# Reshaping a nanobody against a bacterial DNA repair protein

The target is a bacterial DNA repair protein, or possibly one domain of it.

Target sequence: MINTMNIDGHQAVTVFDSELDLFRGEFIGLNGGADFYAGDVKGLRHEGAISLQVFLKTCAAKGIEPRKNFSGKTP

Its site includes a strand carrying Asp35 and Tyr37, a helical face running from Glu47 to Lys62, and nearby loops. The binder is a 126-residue nanobody that engages this surface mainly through its CDR3 loop.

Starting sequence: QVQLQESGGGLVQAGGSLRLSCAASGNTIGLVLMGWYRQAPGKERELVASIDFGGSTNYADSVKGRFTISRDNAKNTVYLQMNSLKPEDTAVYYCAASRVIYSDPLFYDEFGGAYWGQGTQVTVSS

Structure prediction before any mutation:
């Protein structure tokens, strides 16, 4: 099983969900992130890249900090 | 590429029922969230009902007890059974599907890579 993958500089945890027969990815440290799904690992990387791009664009447009639990001074 | 085909809209008298259908075709593997939104004239689009691949549902307060969402995984189809229809239910109803689930509801309206149907008109007359 692939436990992690790097997608455009962001780390994602990956798991195979046997109940749904799907791979699932979740970015580490992103606020509300993109839980993305696919039927194979190649598809999972593809969906991860697209969903990350959408998530980051949405955060920028809405003025939302994309990182979870950011400590110290807010950017 | 995914295409969503809506059907079942139309004109109905108050108190009546309609069943909307939305069939997904194309690369449908991983469509983990499907649902219905509606937009009435002069109003913002709102979530009506959603269902994930595990069968968990969510409904707008205005439709609870009257509308039921379901999905048929064999047909890649989601349904909205609308009972006890009221004139205020008049709107264009849009099917939506996504391979991504956001933990924050704020992002549901920002399905940038999500798929949308063309909409079907539901008109409820008194």
């Amino acid at each position: 099983m692939i436990n992690t993958m790097n997608i455009d500089g962001h780390q994602a945890v990956t798991v195979f969900d046997s109940e749904l027969d799907l791979f699932r990815g979740e970015f580490i440290g992103l606020n509300g992130g993109a839980d993305f799904y696919a039927g194979d690992v190649k598809g999972l990387r593809h969906e991860g890249a697209i969903s990350l791009q959408v998530f980051l664009k949405t955060c920028a447009a809405k003025g939302i900090e994309p990182r979870k639990n950011f400590s110290g001074k807010t950017p | 590429q995914v295409q969503l085909q809506e059907s079942g809209g139309g004109l109905v008298q108050a108190g009546g029922s309609l069943r909307l259908s939305c069939a997904a075709s194309g690369n449908t593997i991983g469509l983990v969230l499907m649902g219905w939104y509606r937009q009435a004239p002069g109003k913002e689009r709102e979530l009506v009902a959603s269902i994930d691949f595990g069968g968990s549902t969510n409904y707008a307060d205005s439709v609870k007890g009257r509308f039921t969402i379901s999905r048929d995984n064999a047909k890649n189809t989601v349904y909205l059974q609308m009972n006890s229809l009221k004139p205020e239910d008049t709107a264009v109803y849009y099917c939506a599907a996504s391979r991504v689930i956001y933990s924050d509801p704020l992002f549901y309206d920002e399905f940038g890579g999500a798929y949308w149907g063309q909409g079907t008109q539901v008109t409820v007359s008194s």

Both chains are numbered sequentially, without an antibody numbering scheme. Every structure and outcome here comes from computation, and no affinity has been measured. Each candidate carries substitutions in the nanobody and is compared with the parent, the best design so far.

## Candidate 1

In CDR3, tyrosine 102 goes to lysine and phenylalanine 107 to tyrosine. Tyr102 packs against target Ala34, and Phe107 against target Phe55, Thr58 and Cys59.

The pair is predicted to impair binding severely, leaving no reliable pose. A charge and a hydroxyl may suit these largely nonpolar contacts poorly.

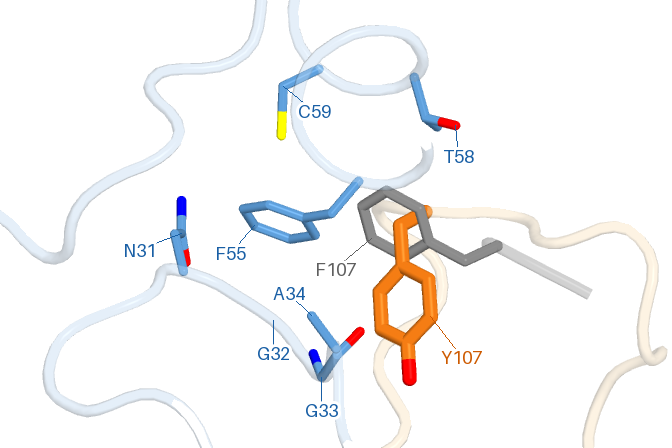
Phenylalanine 107 to tyrosine near target Phe55, Thr58 and Cys59, with the old side chain gray, the new one orange and target residues blue. The close-ups each come from a single predicted structure, whose polar contacts are dashed; the text counts only contacts that most of the models share.

## Candidate 2

Phenylalanine 53, isoleucine 101 and phenylalanine 107 all become leucine. Phe53, in CDR2, touches target Leu20, while Ile101 packs on target Tyr37 and hydrogen-bonds backbone to backbone with target Asp35.

Binding is predicted to weaken, and the placement is uncertain. Leucine preserves hydrophobicity, so altered shape may be the problem.

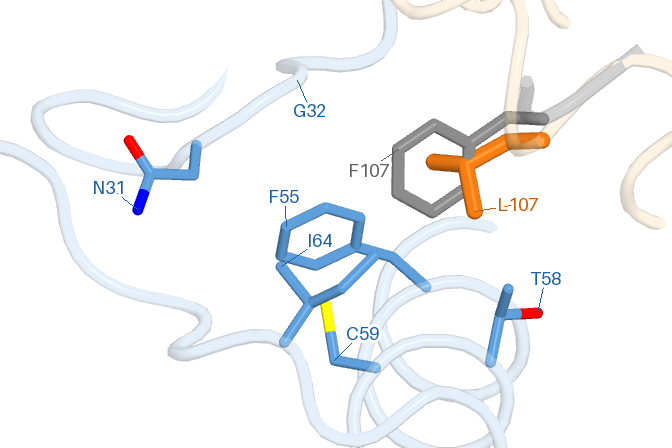
Phenylalanine 107 to leucine near target Phe55, Thr58 and Cys59.

## Candidate 3

Tyrosine 102 changes to threonine beside target Ala34, and phenylalanine 107 to tyrosine against the target helix.

The combination is computed to be unfavorable, again without a dependable pose. Threonine may be too small to replace the ring, but the two effects cannot be separated.

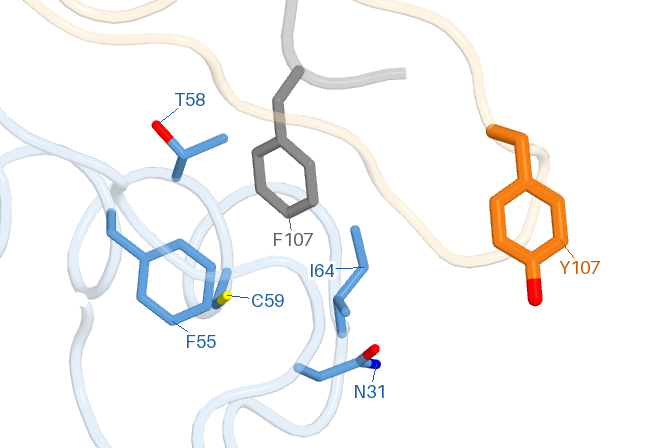
Phenylalanine 107 to tyrosine, overlaid on the parent's pose, near target Phe55, Thr58 and Cys59.

## Candidate 4

Glycine 54 in CDR2 becomes arginine, and serine 103 in CDR3 becomes lysine. Gly54 has no stable contact, while Ser103 hydrogen-bonds to the backbone of target Gly32.

Together they are predicted to improve binding, and this becomes the parent. Arg54 forms a salt bridge with target Asp17, and Lys103 with target Glu26 and Asp35. Long, positive side chains plausibly suit this acidic region.

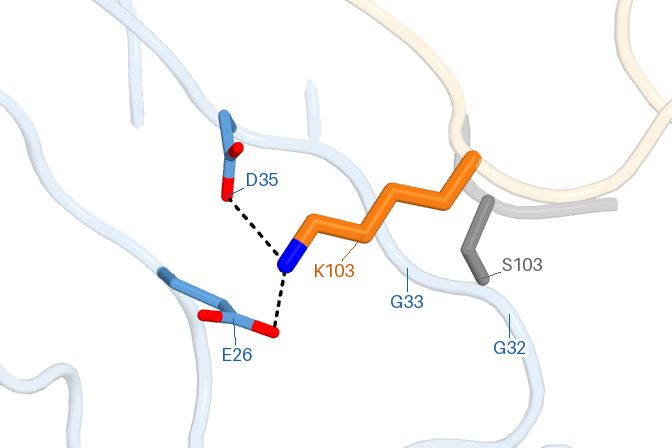
Serine 103 to lysine near target Glu26, Gly32 and Asp35.

## Candidate 5

Valine 32 in CDR1 goes to arginine, and glutamate 110 in CDR3 to histidine. They rest on target Tyr37 and Thr58, respectively.

Predicted binding weakens sharply, and no trustworthy pose emerges. Arginine could crowd the space beside Tyr37, though histidine may also contribute.

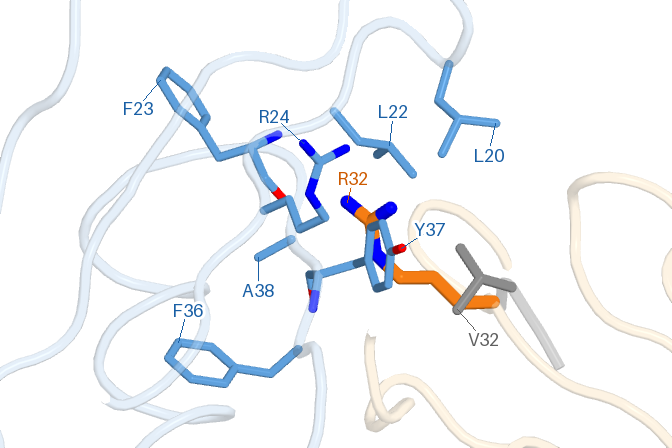
Valine 32 to arginine, overlaid on the parent's pose, near target Leu20, Leu22 and Tyr37.

## Candidate 6

The substitutions are isoleucine 29 to threonine, phenylalanine 107 to tyrosine and glycine 113 to arginine. Ile29 grazes target Leu22 and Gly39, Phe107 packs on the helix, and Gly113 skims target Ile50.

This set is predicted to impair binding. Thr29 remains peripheral, and Tyr107 loses target Cys59. Arg113 gains a salt bridge with target Glu47 and packs on target Ile50 and Val54, so added contacts alone do not ensure a better prediction.

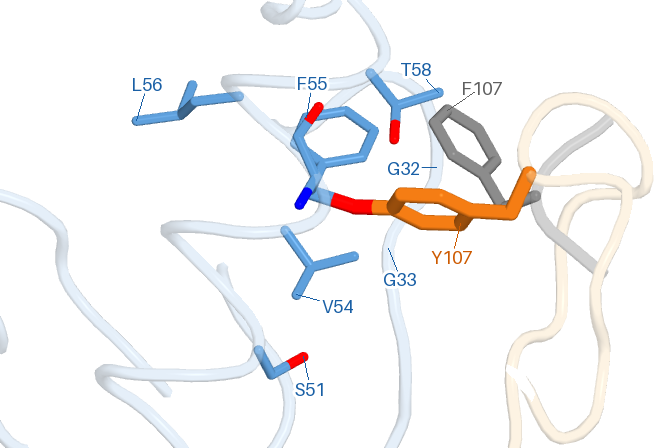
Phenylalanine 107 to tyrosine near target Val54, Phe55 and Thr58.

## Candidate 7

Valine 32 becomes isoleucine, phenylalanine 53 threonine and tyrosine 102 serine. Val32 touches target Tyr37, Phe53 now touches target Leu20 and Tyr37, and Tyr102 meets target Ala34.

The result is computed to be strongly unfavorable, with no settled pose. Removing two rings probably sacrifices packing surface.

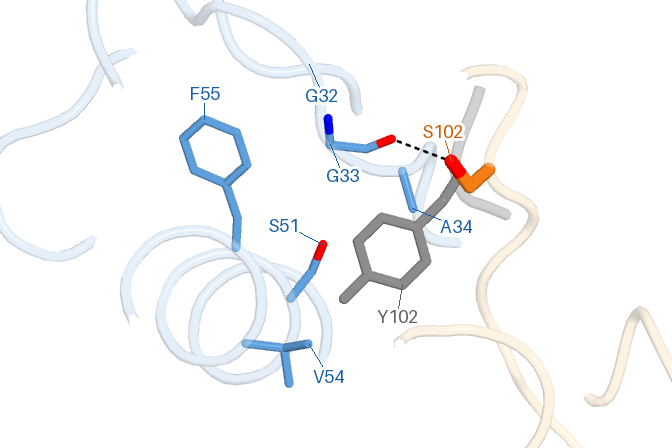
Tyrosine 102 to serine near target Ala34, Val54 and Phe55.

## Candidate 8

Isoleucine 29, at the interface's edge, goes to serine, and arginine 99 to leucine. Arg99, in CDR3, forms a salt bridge with target Glu47 and a backbone hydrogen bond with target Tyr37.

These are predicted to weaken binding greatly, and the pose becomes unreliable. Leucine cannot supply the salt bridge, a likely cause.

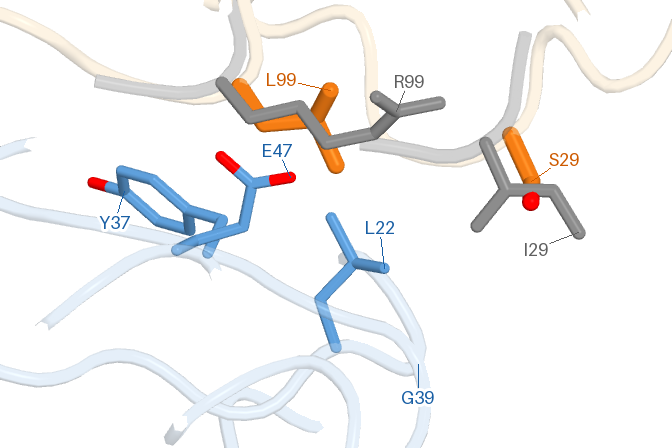
Arginine 99 to leucine and isoleucine 29 to serine near target Leu22, Tyr37 and Glu47.

## Candidate 9

Phenylalanine 53 changes to leucine, valine 100 to serine and lysine 103 to serine. Phe53 contacts target Leu20 and Tyr37, Val100 target Phe36 and Ser51, and Lys103 target Glu26 and Asp35.

The trio is predicted to impair binding. Leu53 keeps only Leu20, and both serines barely reach the target. Lost packing and salt bridges probably outweigh a new contact between Arg54 and target Leu20.

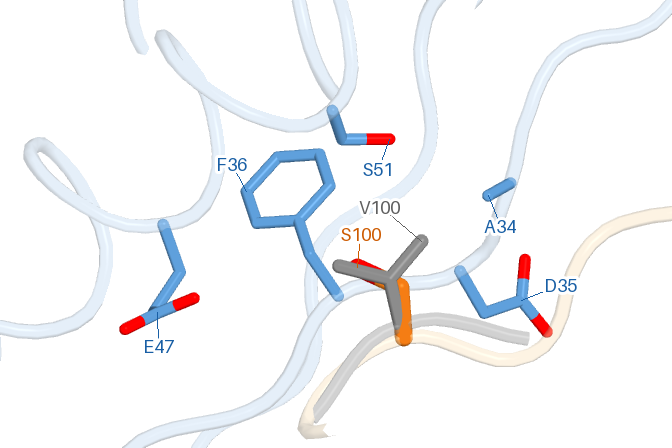
Valine 100 to serine near target Phe36 and Ser51.

## Candidate 10

Valine 32 goes to isoleucine, arginine 99 to leucine and glycine 112 to aspartate. The first two contact target Tyr37, Arg99 also pairs with target Glu47, and Gly112 brushes target Val54.

Binding is predicted to weaken drastically, with no credible pose. Sharing Leu99 with candidate 8 strengthens the case for arginine without isolating it.

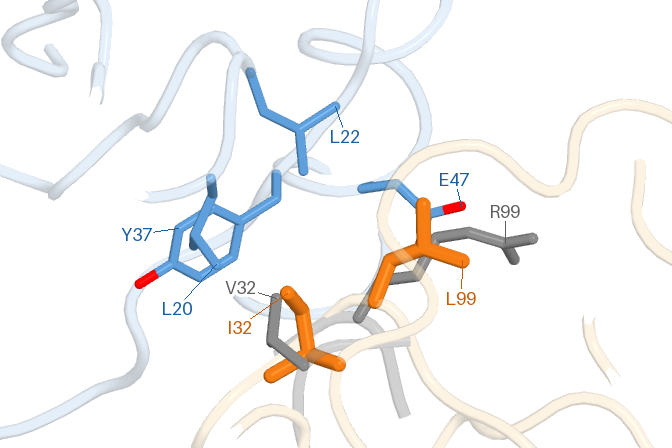
Arginine 99 to leucine and valine 32 to isoleucine near target Tyr37 and Glu47.

## Candidate 11

Isoleucine 101, which packs on target Tyr37, becomes arginine. Phenylalanine 107, on the target helix, becomes tyrosine.

The pair is computed to be unfavorable. Arg101 keeps its backbone bond to target Asp35 and adds a salt bridge there, but positions 101 and 53 both lose Tyr37. Although Tyr102 gains target Phe55, Tyr107 has no lasting contact. The new charge pair apparently cannot repay the lost packing.

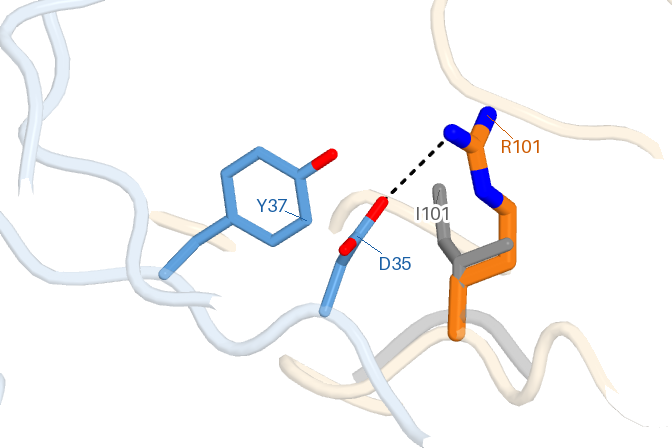
Isoleucine 101 to arginine near target Asp35 and Tyr37.

## Candidate 12

Valine 100 and leucine 106 both become isoleucine. Val100 packs on target Phe36 and Ser51, while Leu106 only grazes target Lys62 and Ile64.

The substitutions are predicted to strengthen binding, giving a new parent. Ile100 contacts target Ile50 and Ser51, and Ile106 packs on target Lys62, although Phe53 loses target Tyr37. Modest hydrophobic reshaping may fit the helix better.

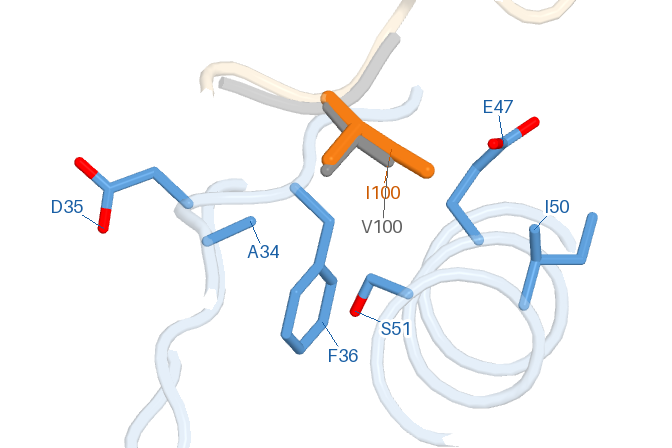
Valine 100 to isoleucine near target Phe36, Ile50 and Ser51.

## Candidate 13

Isoleucine 101 and lysine 103 both go to histidine. Ile101 packs on target Tyr37, while Lys103 pairs with target Glu26 and bonds to the backbone of target Gly33.

This is predicted to impair binding, even though Arg54 gains a salt bridge with target Glu19. His101 retains only its backbone bond to target Asp35, and His103 makes glancing contacts. Shorter and mostly neutral, histidine is probably a poor stand-in for lysine.

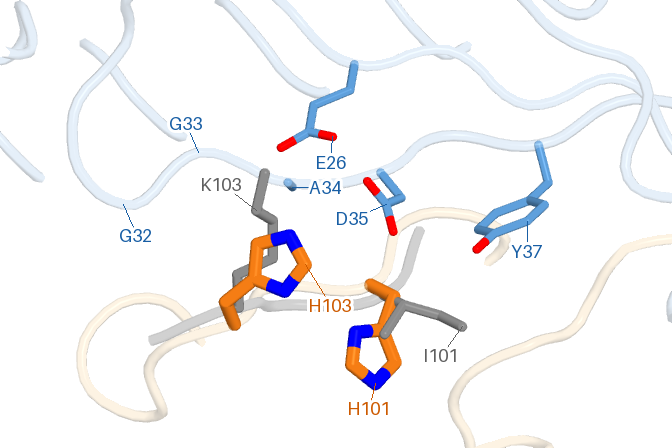
Lysine 103 to histidine and isoleucine 101 to histidine near target Glu26, Asp35 and Tyr37.

## Candidate 14

Tyrosine 108 becomes aspartate and glycine 112 alanine. Neither CDR3 residue has a consistent target contact in the parent.

The change is computed to be favorable and is carried forward. Asp108 forms a salt bridge with target Lys62, and Ala112 packs on target Val54. Nearby packing shifts, with Ile106 losing its packing on Lys62 and Phe107 losing target Thr58, while Arg54 pairs with target Glu19. Both new side chains complement their neighbors, so either may help.

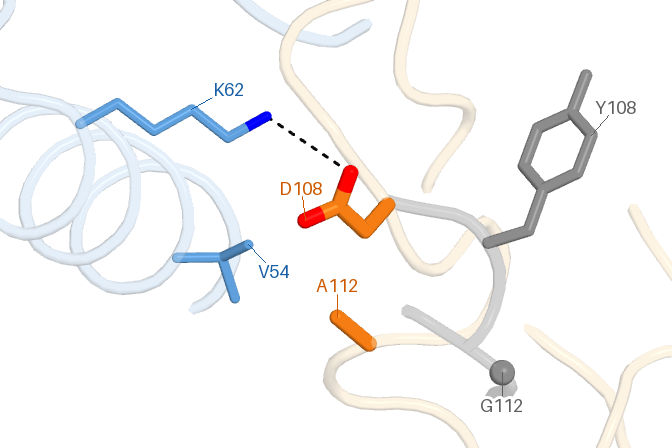
Glycine 112 to alanine and tyrosine 108 to aspartate near target Val54 and Lys62, with the parent overlaid on the new pose.

## Candidate 15

Arginine 54 goes to lysine and phenylalanine 107 to glutamate. Arg54 pairs with target Glu19, and Phe107 packs on target Gly33, Val54 and Phe55.

Predicted binding weakens. Neither replacement holds a contact, and Ile106 loses a hydrogen bond to the backbone of target Lys62. Lysine may lack arginine's reach, and glutamate likely suits the nonpolar patch poorly.

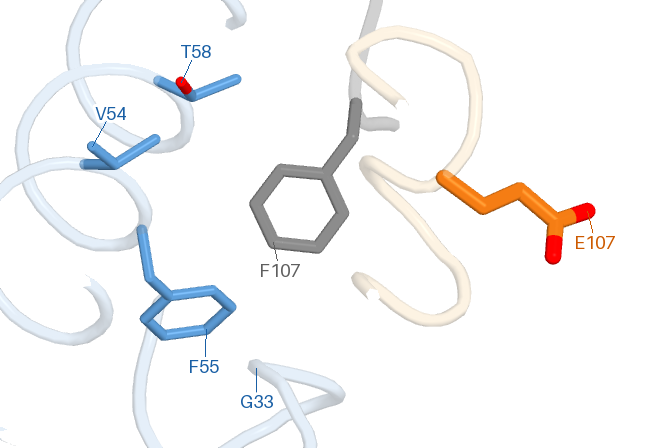
Phenylalanine 107 to glutamate near target Gly33, Val54 and Phe55.

## Candidate 16

Isoleucine 100 returns to valine, and aspartate 104 in CDR3 becomes serine. Ile100 touches target Ile50 and Ser51, and Asp104 rests on target Gly32.

The pair is predicted to impair binding markedly. Val100 trades Ile50 for target Phe36, and Ser104 only skims the target loop. These small shifts do not explain so large a drop.

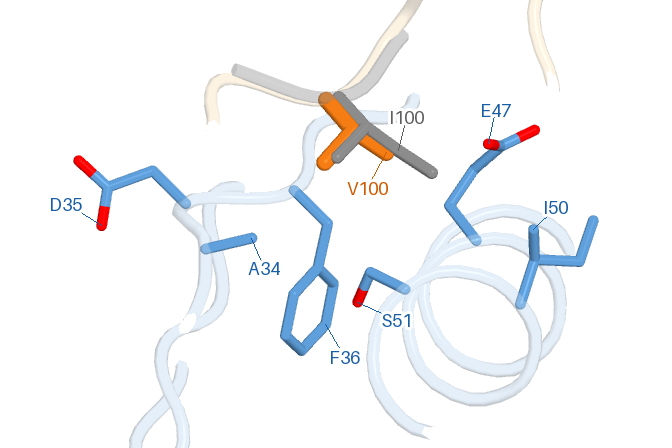
Isoleucine 100 to valine near target Phe36, Ile50 and Ser51.

## Candidate 17

Phenylalanine 53 goes to isoleucine, aspartate 104 to serine and phenylalanine 107 to tyrosine. Phe53 contacts target Leu20, Asp104 target Gly32, and Phe107 target Gly33, Val54 and Phe55.

This combination is predicted to improve binding and replaces the parent. The contacts mostly persist, Tyr107 loses Gly33, and Arg54 adds packing on Leu20, so the gain has no obvious source. Ser104 and Tyr107 both appeared in unfavorable candidates, showing how little a combined result says about one substitution.

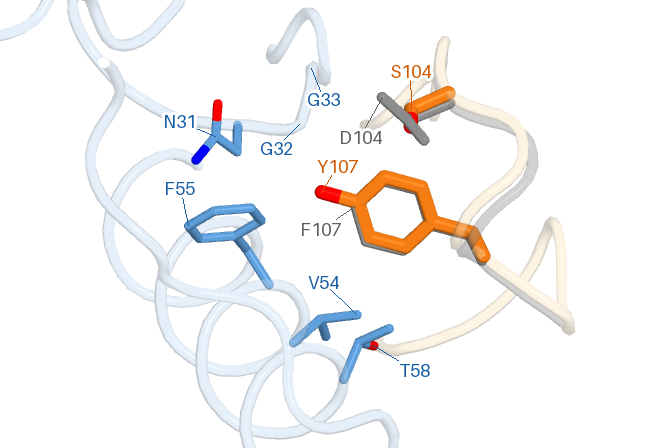
Phenylalanine 107 to tyrosine and aspartate 104 to serine near target Gly32, Val54 and Phe55.

## The resulting design

Candidate 17 is the best overall, combining its substitutions with those of candidates 4, 12 and 14. It is predicted to bind far better than the starting design, with a confidently modelled interface.

Final sequence: QVQLQESGGGLVQAGGSLRLSCAASGNTIGLVLMGWYRQAPGKERELVASIDIRGSTNYADSVKGRFTISRDNAKNTVYLQMNSLKPEDTAVYYCAASRIIYKSPIYDDEFAGAYWGQGTQVTVSS

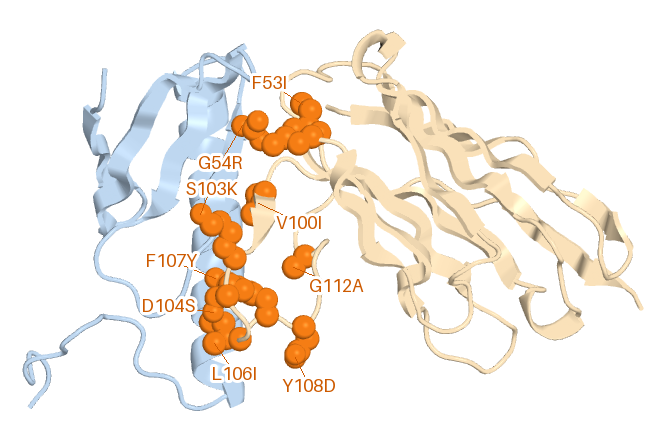
The final complex, with the target pale blue, the nanobody pale orange and side chains that differ from the start as orange spheres.

## What this target wants

The predictions favor a CDR3 that pairs with the target strand, with backbone hydrogen bonds from Arg99 to target Tyr37, Ile101 to target Asp35 and Lys103 to target Gly33. Around it, they favor matched charges: Arg54 with target Asp17 and Glu19, Arg99 with target Glu47, Lys103 with target Asp35, and Asp108 with target Lys62.

Against the helix, they favor isoleucine at binder positions 100 and 106, aromatic rings at 102 and 107, and a small alanine at 112. Hydrophobic Val32 and Ile53 cover target Tyr37 and Leu20.

The predictions discourage replacing the binder's Val32, Arg99 or Tyr102, since every candidate that did so lost a reliable pose. They also disfavor candidates that shrink residues 100 or 103, replace Ile101, or put a charge at 107. All substitutions were tested in groups, so each of these preferences remains an inference.